# Shaping a nanobody against a putative pterin-4-alpha-carbinolamine dehydratase

The target, a putative pterin-4-alpha-carbinolamine dehydratase from Polyangiaceae: MSKREQLSGDAIASFVGTHPGWERAGDALERVYPFPDYSAAVGFVMRVALAAERRDHHPDLLLSWGKVKVSWSTHDAGGITGLDTEMAALCDRLSAG

The starting binder, a 123-residue nanobody: QVQLQESGGGLVQPGGSLRLSCAASGFTVSTYVMGWVRQAPGEGREWVSAILWNGGNTYYADSVKGRFTIARDNVKNTLYLLMDSLKSDDTAVYYCARFNLTFSGYSGHKYYWGQGTQVTVSS

Here is the predicted structure of the unmutated complex.
Amino acid sequence: MSKREQLSGDAIASFVGTHPGWERAGDALERVYPFPDYSAAVGFVMRVALAAERRDHHPDLLLSWGKVKVSWSTHDAGGITGLDTEMAALCDRLSAG
Amino acid sequence: QVQLQESGGGLVQPGGSLRLSCAASGFTVSTYVMGWVRQAPGEGREWVSAILWNGGNTYYADSVKGRFTIARDNVKNTLYLLMDSLKSDDTAVYYCARFNLTFSGYSGHKYYWGQGTQVTVSS
């Protein structure tokens, strides 16, 4: 099964229920990560960007003072896919440093 | 078309210095997050430094803080990495990158890379 096919509503709910901080927002998974300062937030953004480039799958990122909002969606699948949940879980790991 | 061309790499002894340059064309460097990324043999790519759009705030990976300086010349549309106090584990191919982040919060699909310039730190 391609990781780029839409997940069922049940699969999405399962991911959200087991990954605190992630929420379904329409066709995307979203999470806001807090950071102690702008420098830490930029470091996280750069690590996510490199991971996104490696998978050729890019999130929407909103960088603010002390926080980063990350949004994962697969536009050509019309929603949330297994690749989105995989990348969301990776972001959790990258947020720790 | 977007193009990035790195130069200035070379062989240097530990404790030495180098200045890398990245000539950009097809876009204005001050409107994007620009940065340097490196890749050591057998390793994945590691971010080194970033400079934000407008205002030009600079950021560094912990491994290079205090030793490296990113700079931008908006007139020449050129990005620089000034590297001091080089160590053997700084040995890598260094890439200039345009990240898909701007002052407007834009998040497009493609990042752009140059071909890289080799930095070798060896006694």

The site combines a largely nonpolar helical face, including target Val42, Met46, Ala49 and Leu50, with a loop and strand running from target His58 to Leu63. Numbering is sequential along each chain, with no antibody scheme, and residues belong to the binder unless marked as the target's.

Nothing here is measured in a laboratory: every structure and outcome is a computer prediction. Each mutant is built from, and compared with, the best design so far, called the parent.

## 1. p.Phe99Val/p.Ser107Trp

When introduced into this binder, p.Phe99Val/p.Ser107Trp impairs predicted binding. In the parent's CDR3, Phe99 rests on target Met46 and Ala49, while Ser107 hydrogen-bonds to the backbone of target Pro59. The mutant cannot be placed reliably, so lost packing and crowding by tryptophan are only possible explanations.

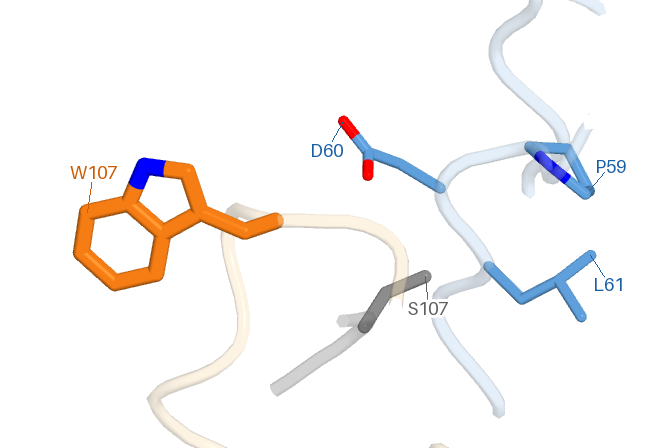
p.Ser107Trp is shown with the old side chain gray, the new one orange, and target Pro59, Asp60 and Leu61 blue. Only one of the repeated predictions is pictured each time, with dashes for its possible hydrogen bonds; the description keeps to bonds found in a majority of the models.

## 2. p.Tyr59Trp

In silico, p.Tyr59Trp should lower affinity. Tyr59 in CDR2 lies against target Tyr38, Ser39 and Val42. The larger indole may fit this spot poorly, though no dependable structure emerges to show it.

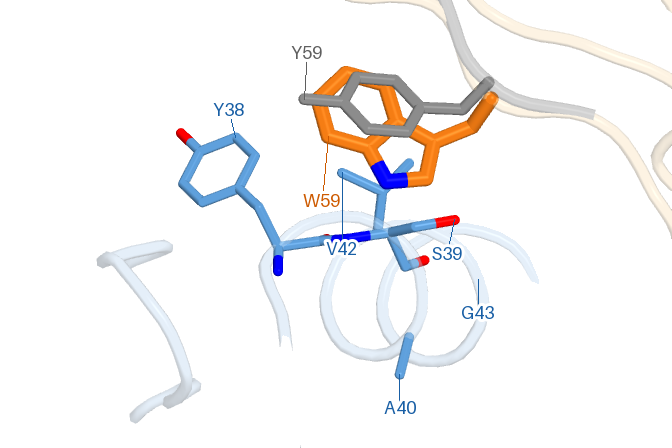
p.Tyr59Trp is shown beside target Tyr38, Ser39 and Val42.

## 3. p.Phe99Leu/p.Asn100Asp/p.Ser107Gly/p.Tyr111Val

Predicted binding under these four CDR3 mutations is impaired. The parent's Tyr111 covers target Ala49, Glu53 and His58, whereas Asn100 has no stable partner. Removing the rings at both 99 and 111 may leave the helix poorly covered, but the mutant's placement is uncertain.

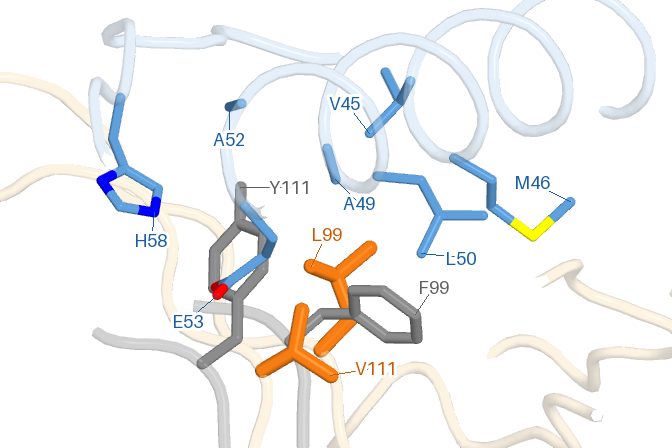
p.Tyr111Val and p.Phe99Leu are shown with target Met46, Ala49 and Glu53.

## 4. p.Asn57Ile/p.Tyr111Phe

The computed effect of p.Asn57Ile/p.Tyr111Phe on binding is neutral, and the parent stays. Lacking the hydroxyl, Phe111 keeps target Ala49 and His58 but loses Glu53. Position 57 in CDR2 remains unengaged. Elsewhere, Leu101 reaches target Leu63 and Lys110 forms a salt bridge with target Asp56.

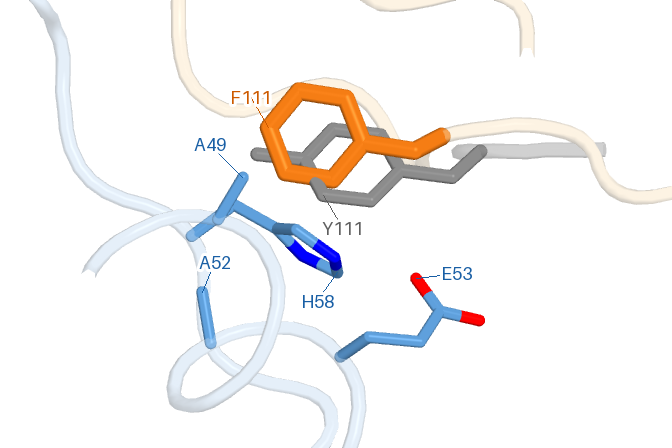
p.Tyr111Phe is shown with target Ala49, Glu53 and His58.

## 5. p.Asn57Ile

Applied to the parent, p.Asn57Ile alone is predicted to disfavor binding. Asn57 has no lasting contact and the mutant has no reliable placement, so contacts do not explain the loss. The comparison suggests that Phe111 offsets this cost in mutant 4.

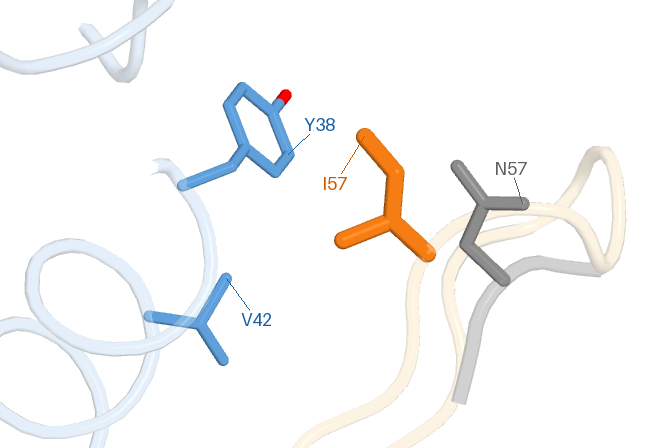
p.Asn57Ile is shown with target Tyr38 and Val42.

## 6. p.Ser104Thr/p.Ser107Gly/p.His109Thr/p.Tyr111Thr

The modelled grip of this quadruple mutant neither tightens nor loosens appreciably, and it is set aside. Positions 107 and 109 lose their hydrogen bonds to target Pro59 and His58, while Thr104 grazes target Leu62. Thr111 trades ring packing for a backbone hydrogen bond to target Glu53, which may compensate.

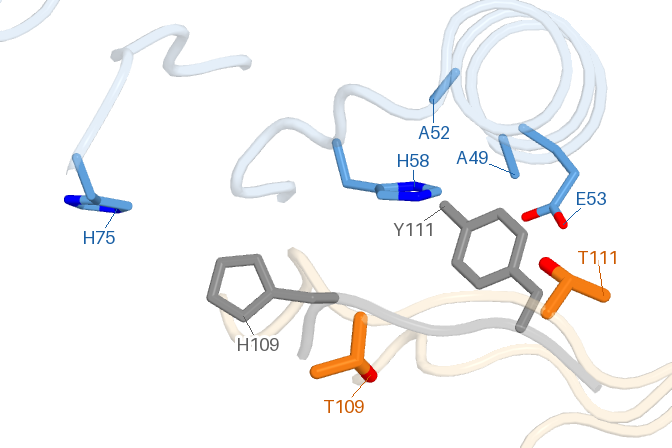
p.Tyr111Thr and p.His109Thr are shown with target Ala49, Glu53 and His58.

## 7. p.Tyr111Ile

When introduced into this binder, p.Tyr111Ile improves predicted binding and is carried forward. Isoleucine gives up target His58 but still meets target Ala49 and Glu53, adding a backbone hydrogen bond to the latter. Gly108 gains a backbone bond with target Pro59. A compact hydrophobic side chain may let the loop settle better alongside Phe99.

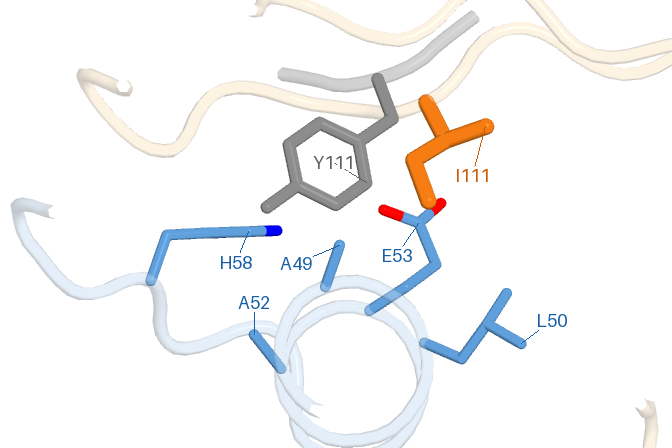
p.Tyr111Ile is shown with target Ala49, Glu53 and His58.

## 8. p.Thr58Ile/p.Phe99Met/p.Ser104Asp/p.Lys110Pro

In silico, these four mutations should lower affinity. Met99 keeps target Met46 but exchanges target Ala49 for Val45; the other three positions make little or no contact before or after. Framework Val37 leaves target Leu50 and Tyr59 leaves target Tyr38, suggesting a poorer seat on the helix.

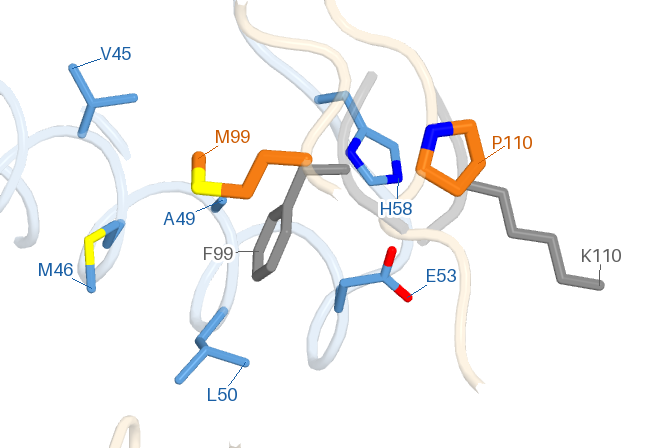
p.Phe99Met and p.Lys110Pro are shown with target Val45, Met46, Glu53 and His58.

## 9. p.Asn100Asp/p.Thr102Ser/p.Ser107Gly/p.His109Thr

Predicted binding under these four mutations is improved, and all enter the parent. Where His109 only brushes target His58, Thr109 hydrogen-bonds to it and nestles against target Ala49 and Pro59, as suits a side chain bearing both hydroxyl and methyl groups. The backbones of Gly107 and Gly108 bond to target Asp60, replacing the bond from Ser107. Ser102 skims target Leu61, and Asp100 stays unengaged. No single mutation can take the credit.

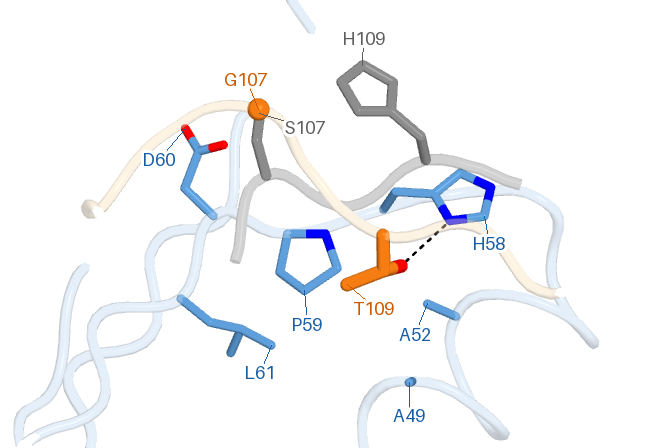
p.His109Thr and p.Ser107Gly are shown with target His58, Pro59 and Asp60.

## 10. p.Ile111Phe

The computed effect of p.Ile111Phe on binding is strongly negative. The ring retains target Ala49 and Leu50 but loses Glu53, and Gly107 no longer bonds to target Asp60. Phenylalanines at both 99 and 111 may crowd each other over target Ala49.

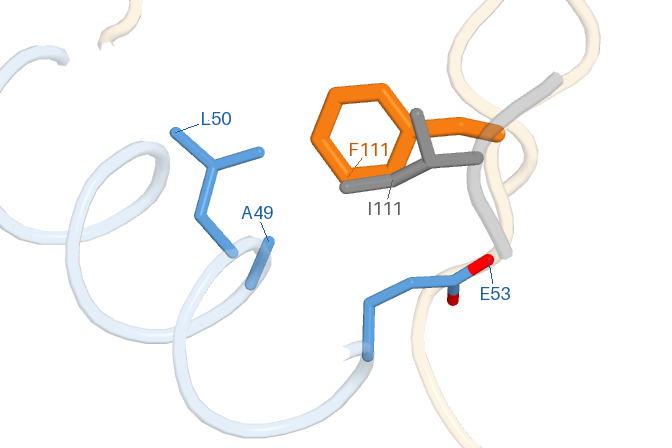
p.Ile111Phe is shown with target Ala49, Leu50 and Glu53.

## 11. p.Leu52Ile/p.Tyr59Val/p.Phe103Tyr/p.Gly105Tyr

Applied to the parent, this set is predicted to disfavor binding. In CDR2, Ile52 gains packing against target Tyr38 and Val42, while position 59 loses target Tyr38. In CDR3, both new tyrosines disengage, sacrificing Phe103's contacts with target Val45 and Leu63 and Gly105's backbone bond with target Leu61. Those losses plausibly outweigh the gains.

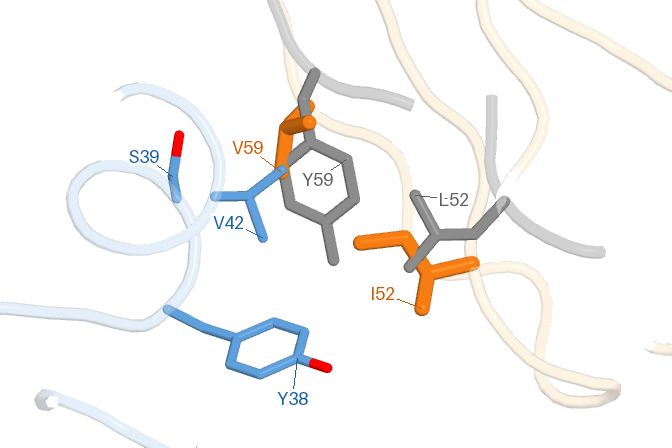
p.Tyr59Val and p.Leu52Ile are shown with target Tyr38, Ser39 and Val42.

## 12. p.Phe99Leu

The modelled grip of the p.Phe99Leu mutant loosens. Phe99 sits firmly on target Met46 and Ala49, which the smaller leucine scarcely reaches. The binder shifts and Val37 loses target Leu50, suggesting that Leu99 and Ile111 together underfill the interface.

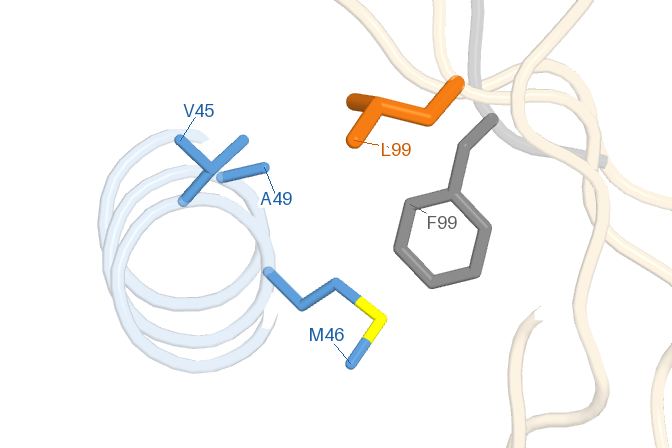
p.Phe99Leu is shown with target Val45, Met46 and Ala49.

## 13. p.Phe99Leu/p.Ile111Phe

When introduced into this binder, p.Phe99Leu/p.Ile111Phe improves predicted binding, although each mutation alone harms the same parent. Both are kept. Leu99 holds only target Ala49, while Phe111 spans target Met46, Ala49, Leu50 and Glu53. Ser102 also pairs its backbone with that of target Leu61. The two positions appear to share space: leucine makes room for the ring, and the ring restores the missing bulk.

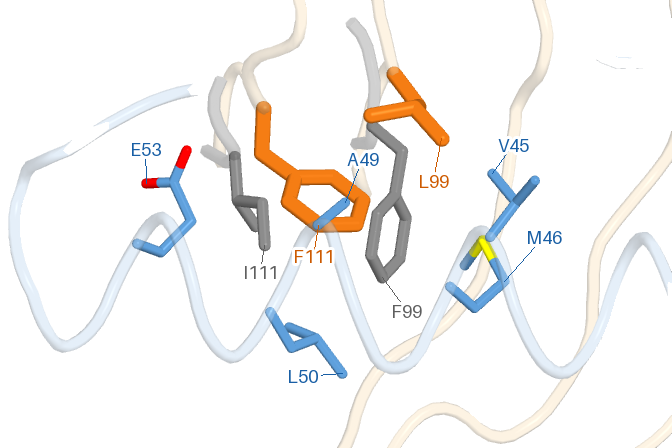
p.Ile111Phe and p.Phe99Leu are shown with target Met46, Ala49, Leu50 and Glu53.

## 14. p.Asn57Ile/p.Phe103Leu

In silico, p.Asn57Ile/p.Phe103Leu should lower affinity sharply. In this parent, Phe103 spreads across target strand residues Asp60, Leu61, Leu62, Lys69 and Ser71; leucine reaches only target Leu63. Ile57 finds target Tyr38, but the binder moves and Tyr59 loses target Tyr38 and Ser39. Losing the broad ring probably matters, though Ile57 is itself unfavorable in mutant 5.

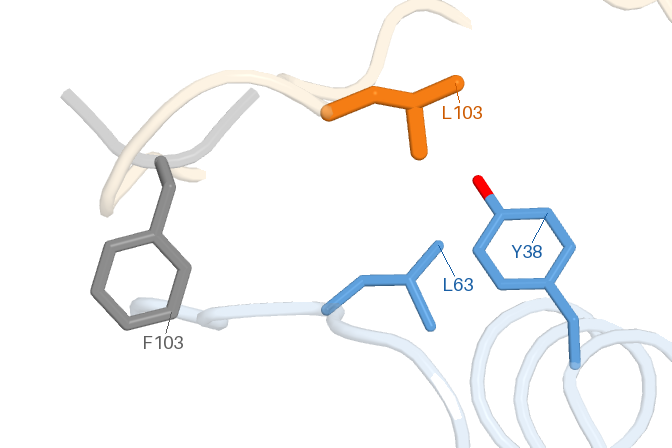
p.Phe103Leu is shown with target Tyr38 and Leu63.

## 15. p.Met34Val/p.Phe103Leu/p.Tyr106Ser/p.Phe111Thr

Predicted binding under these four mutations is severely impaired. They remove the rings that cover the target's strands (Phe103), its His75 (Tyr106) and its helical face (Phe111); Met34 in CDR1 has no stable contact. Lost aromatic packing is a likely cause, but there is no trustworthy mutant complex to inspect.

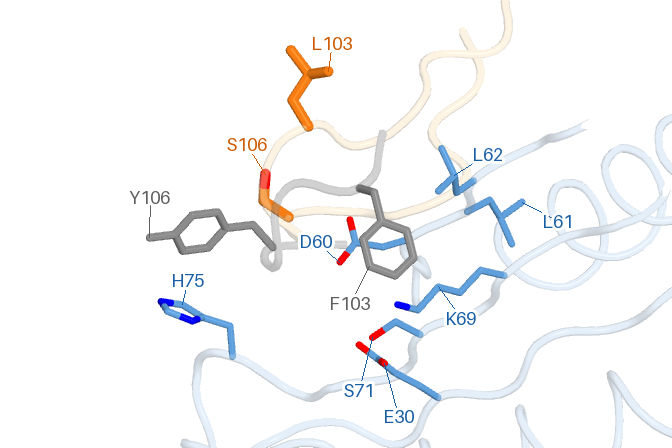
p.Phe103Leu and p.Tyr106Ser are shown with target Asp60, Leu62 and His75.

## 16. p.Val33Ile/p.Tyr59Ser

The computed effect of p.Val33Ile/p.Tyr59Ser on binding is positive, and both are retained. Ser59 stays against target Ser39 and Val42 and adds a hydrogen bond to the former's backbone. Asn57 takes over the contact with target Tyr38, and Thr58's backbone bonds to target Ser39, so the smaller side chain may let CDR2 approach more closely. Ile33 in CDR1, newly grazing target Met46 and Leu63, could also contribute.

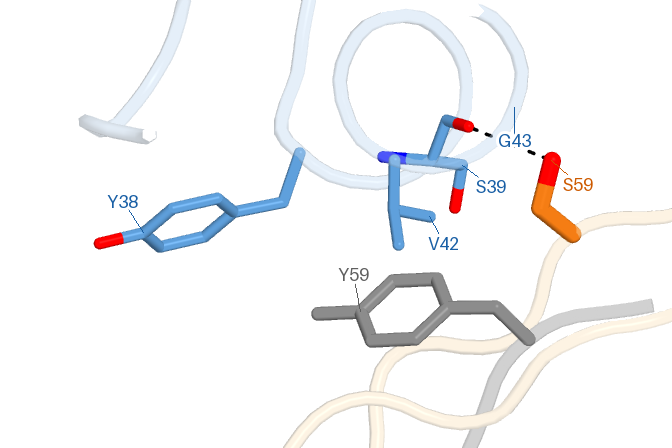
p.Tyr59Ser is shown with target Tyr38, Ser39 and Val42.

## 17. p.Leu99Trp

Applied to the parent, p.Leu99Trp is predicted to disfavor binding strongly. Tryptophan keeps leucine's contacts with target Met46 and Ala49 and adds target Val45 and Leu61. However, Ser102 loses its backbone bond with target Leu61, and Phe103 leaves target Asp60. The bulky indole seems to gain its contacts by prying CDR3 off the strand.

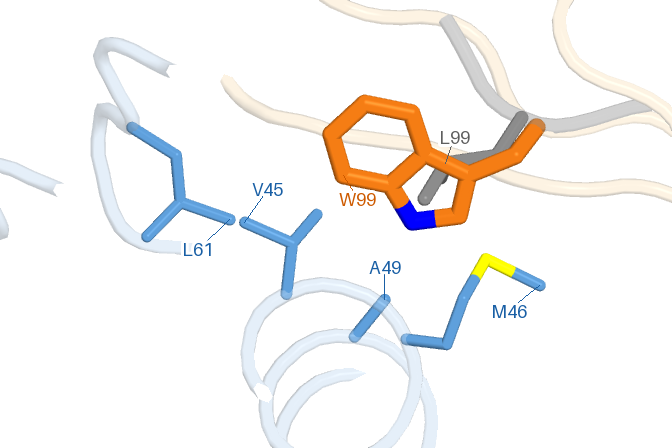
p.Leu99Trp is shown with target Val45, Met46, Ala49 and Leu61.

## 18. p.Phe103Ser/p.Ser104Asp/p.Thr109His/p.Phe111Ile

The modelled grip of this quadruple mutant loosens greatly. Positions 103 and 104 both release the strand, perhaps partly because Asp104 repels target Asp60. His109 bonds to the backbone of target Ala49 but forfeits threonine's bonds to target His58, and Ile111 gives up target Met46 and Leu50. The individual costs cannot be separated.

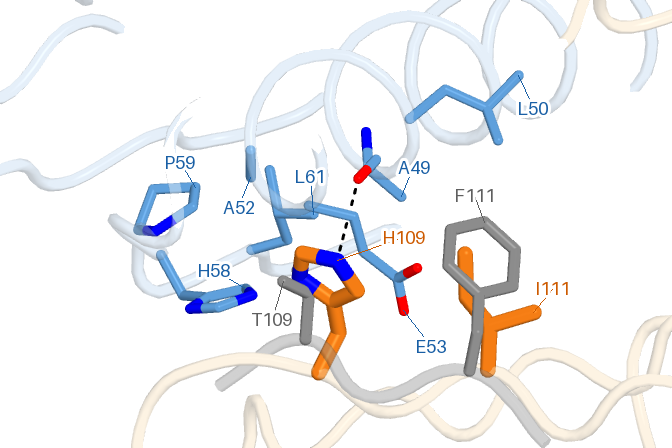
p.Thr109His and p.Phe111Ile are shown with target Ala49, Glu53 and His58.

## What this target wants from a binder

Mutant 16 is the best design, with a confidently modelled interface and far better predicted binding than the start. It accumulates p.Val33Ile/p.Tyr59Ser/p.Phe99Leu/p.Asn100Asp/p.Thr102Ser/p.Ser107Gly/p.His109Thr/p.Tyr111Phe.

Its sequence: QVQLQESGGGLVQPGGSLRLSCAASGFTVSTYIMGWVRQAPGEGREWVSAILWNGGNTSYADSVKGRFTIARDNVKNTLYLLMDSLKSDDTAVYYCARLDLSFSGYGGTKFYWGQGTQVTVSS

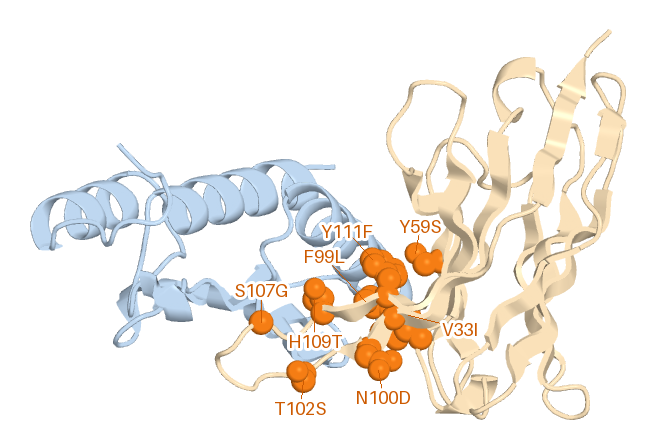
The final complex is shown with the target pale blue, the binder pale orange, and side chains that differ from the start as orange spheres.

Over target Met46, Ala49 and Leu50, the predictions favor hydrophobic cover of well-matched volume. Framework Val37, Trp47 and Trp113 supply part of it. Positions 99 and 111 do best with one phenylalanine and one branched aliphatic residue, especially Leu99 with Phe111.

Along the target's loop and strand, they favor Phe103 for broad packing, Thr109 for hydrogen bonding to target His58, and small residues at 102, 104, 105, 107 and 108, whose backbones bond to target Pro59, Asp60 and Leu61. Near target Ser39, they favor a small, polar Ser59. These preferences rest on contacts and combined mutations, so they are less certain individually.

The predictions argue against tryptophan at 59 or 99, isoleucine at 57, replacing Phe103, and placing rings at both or neither of 99 and 111. Those two positions are best chosen together.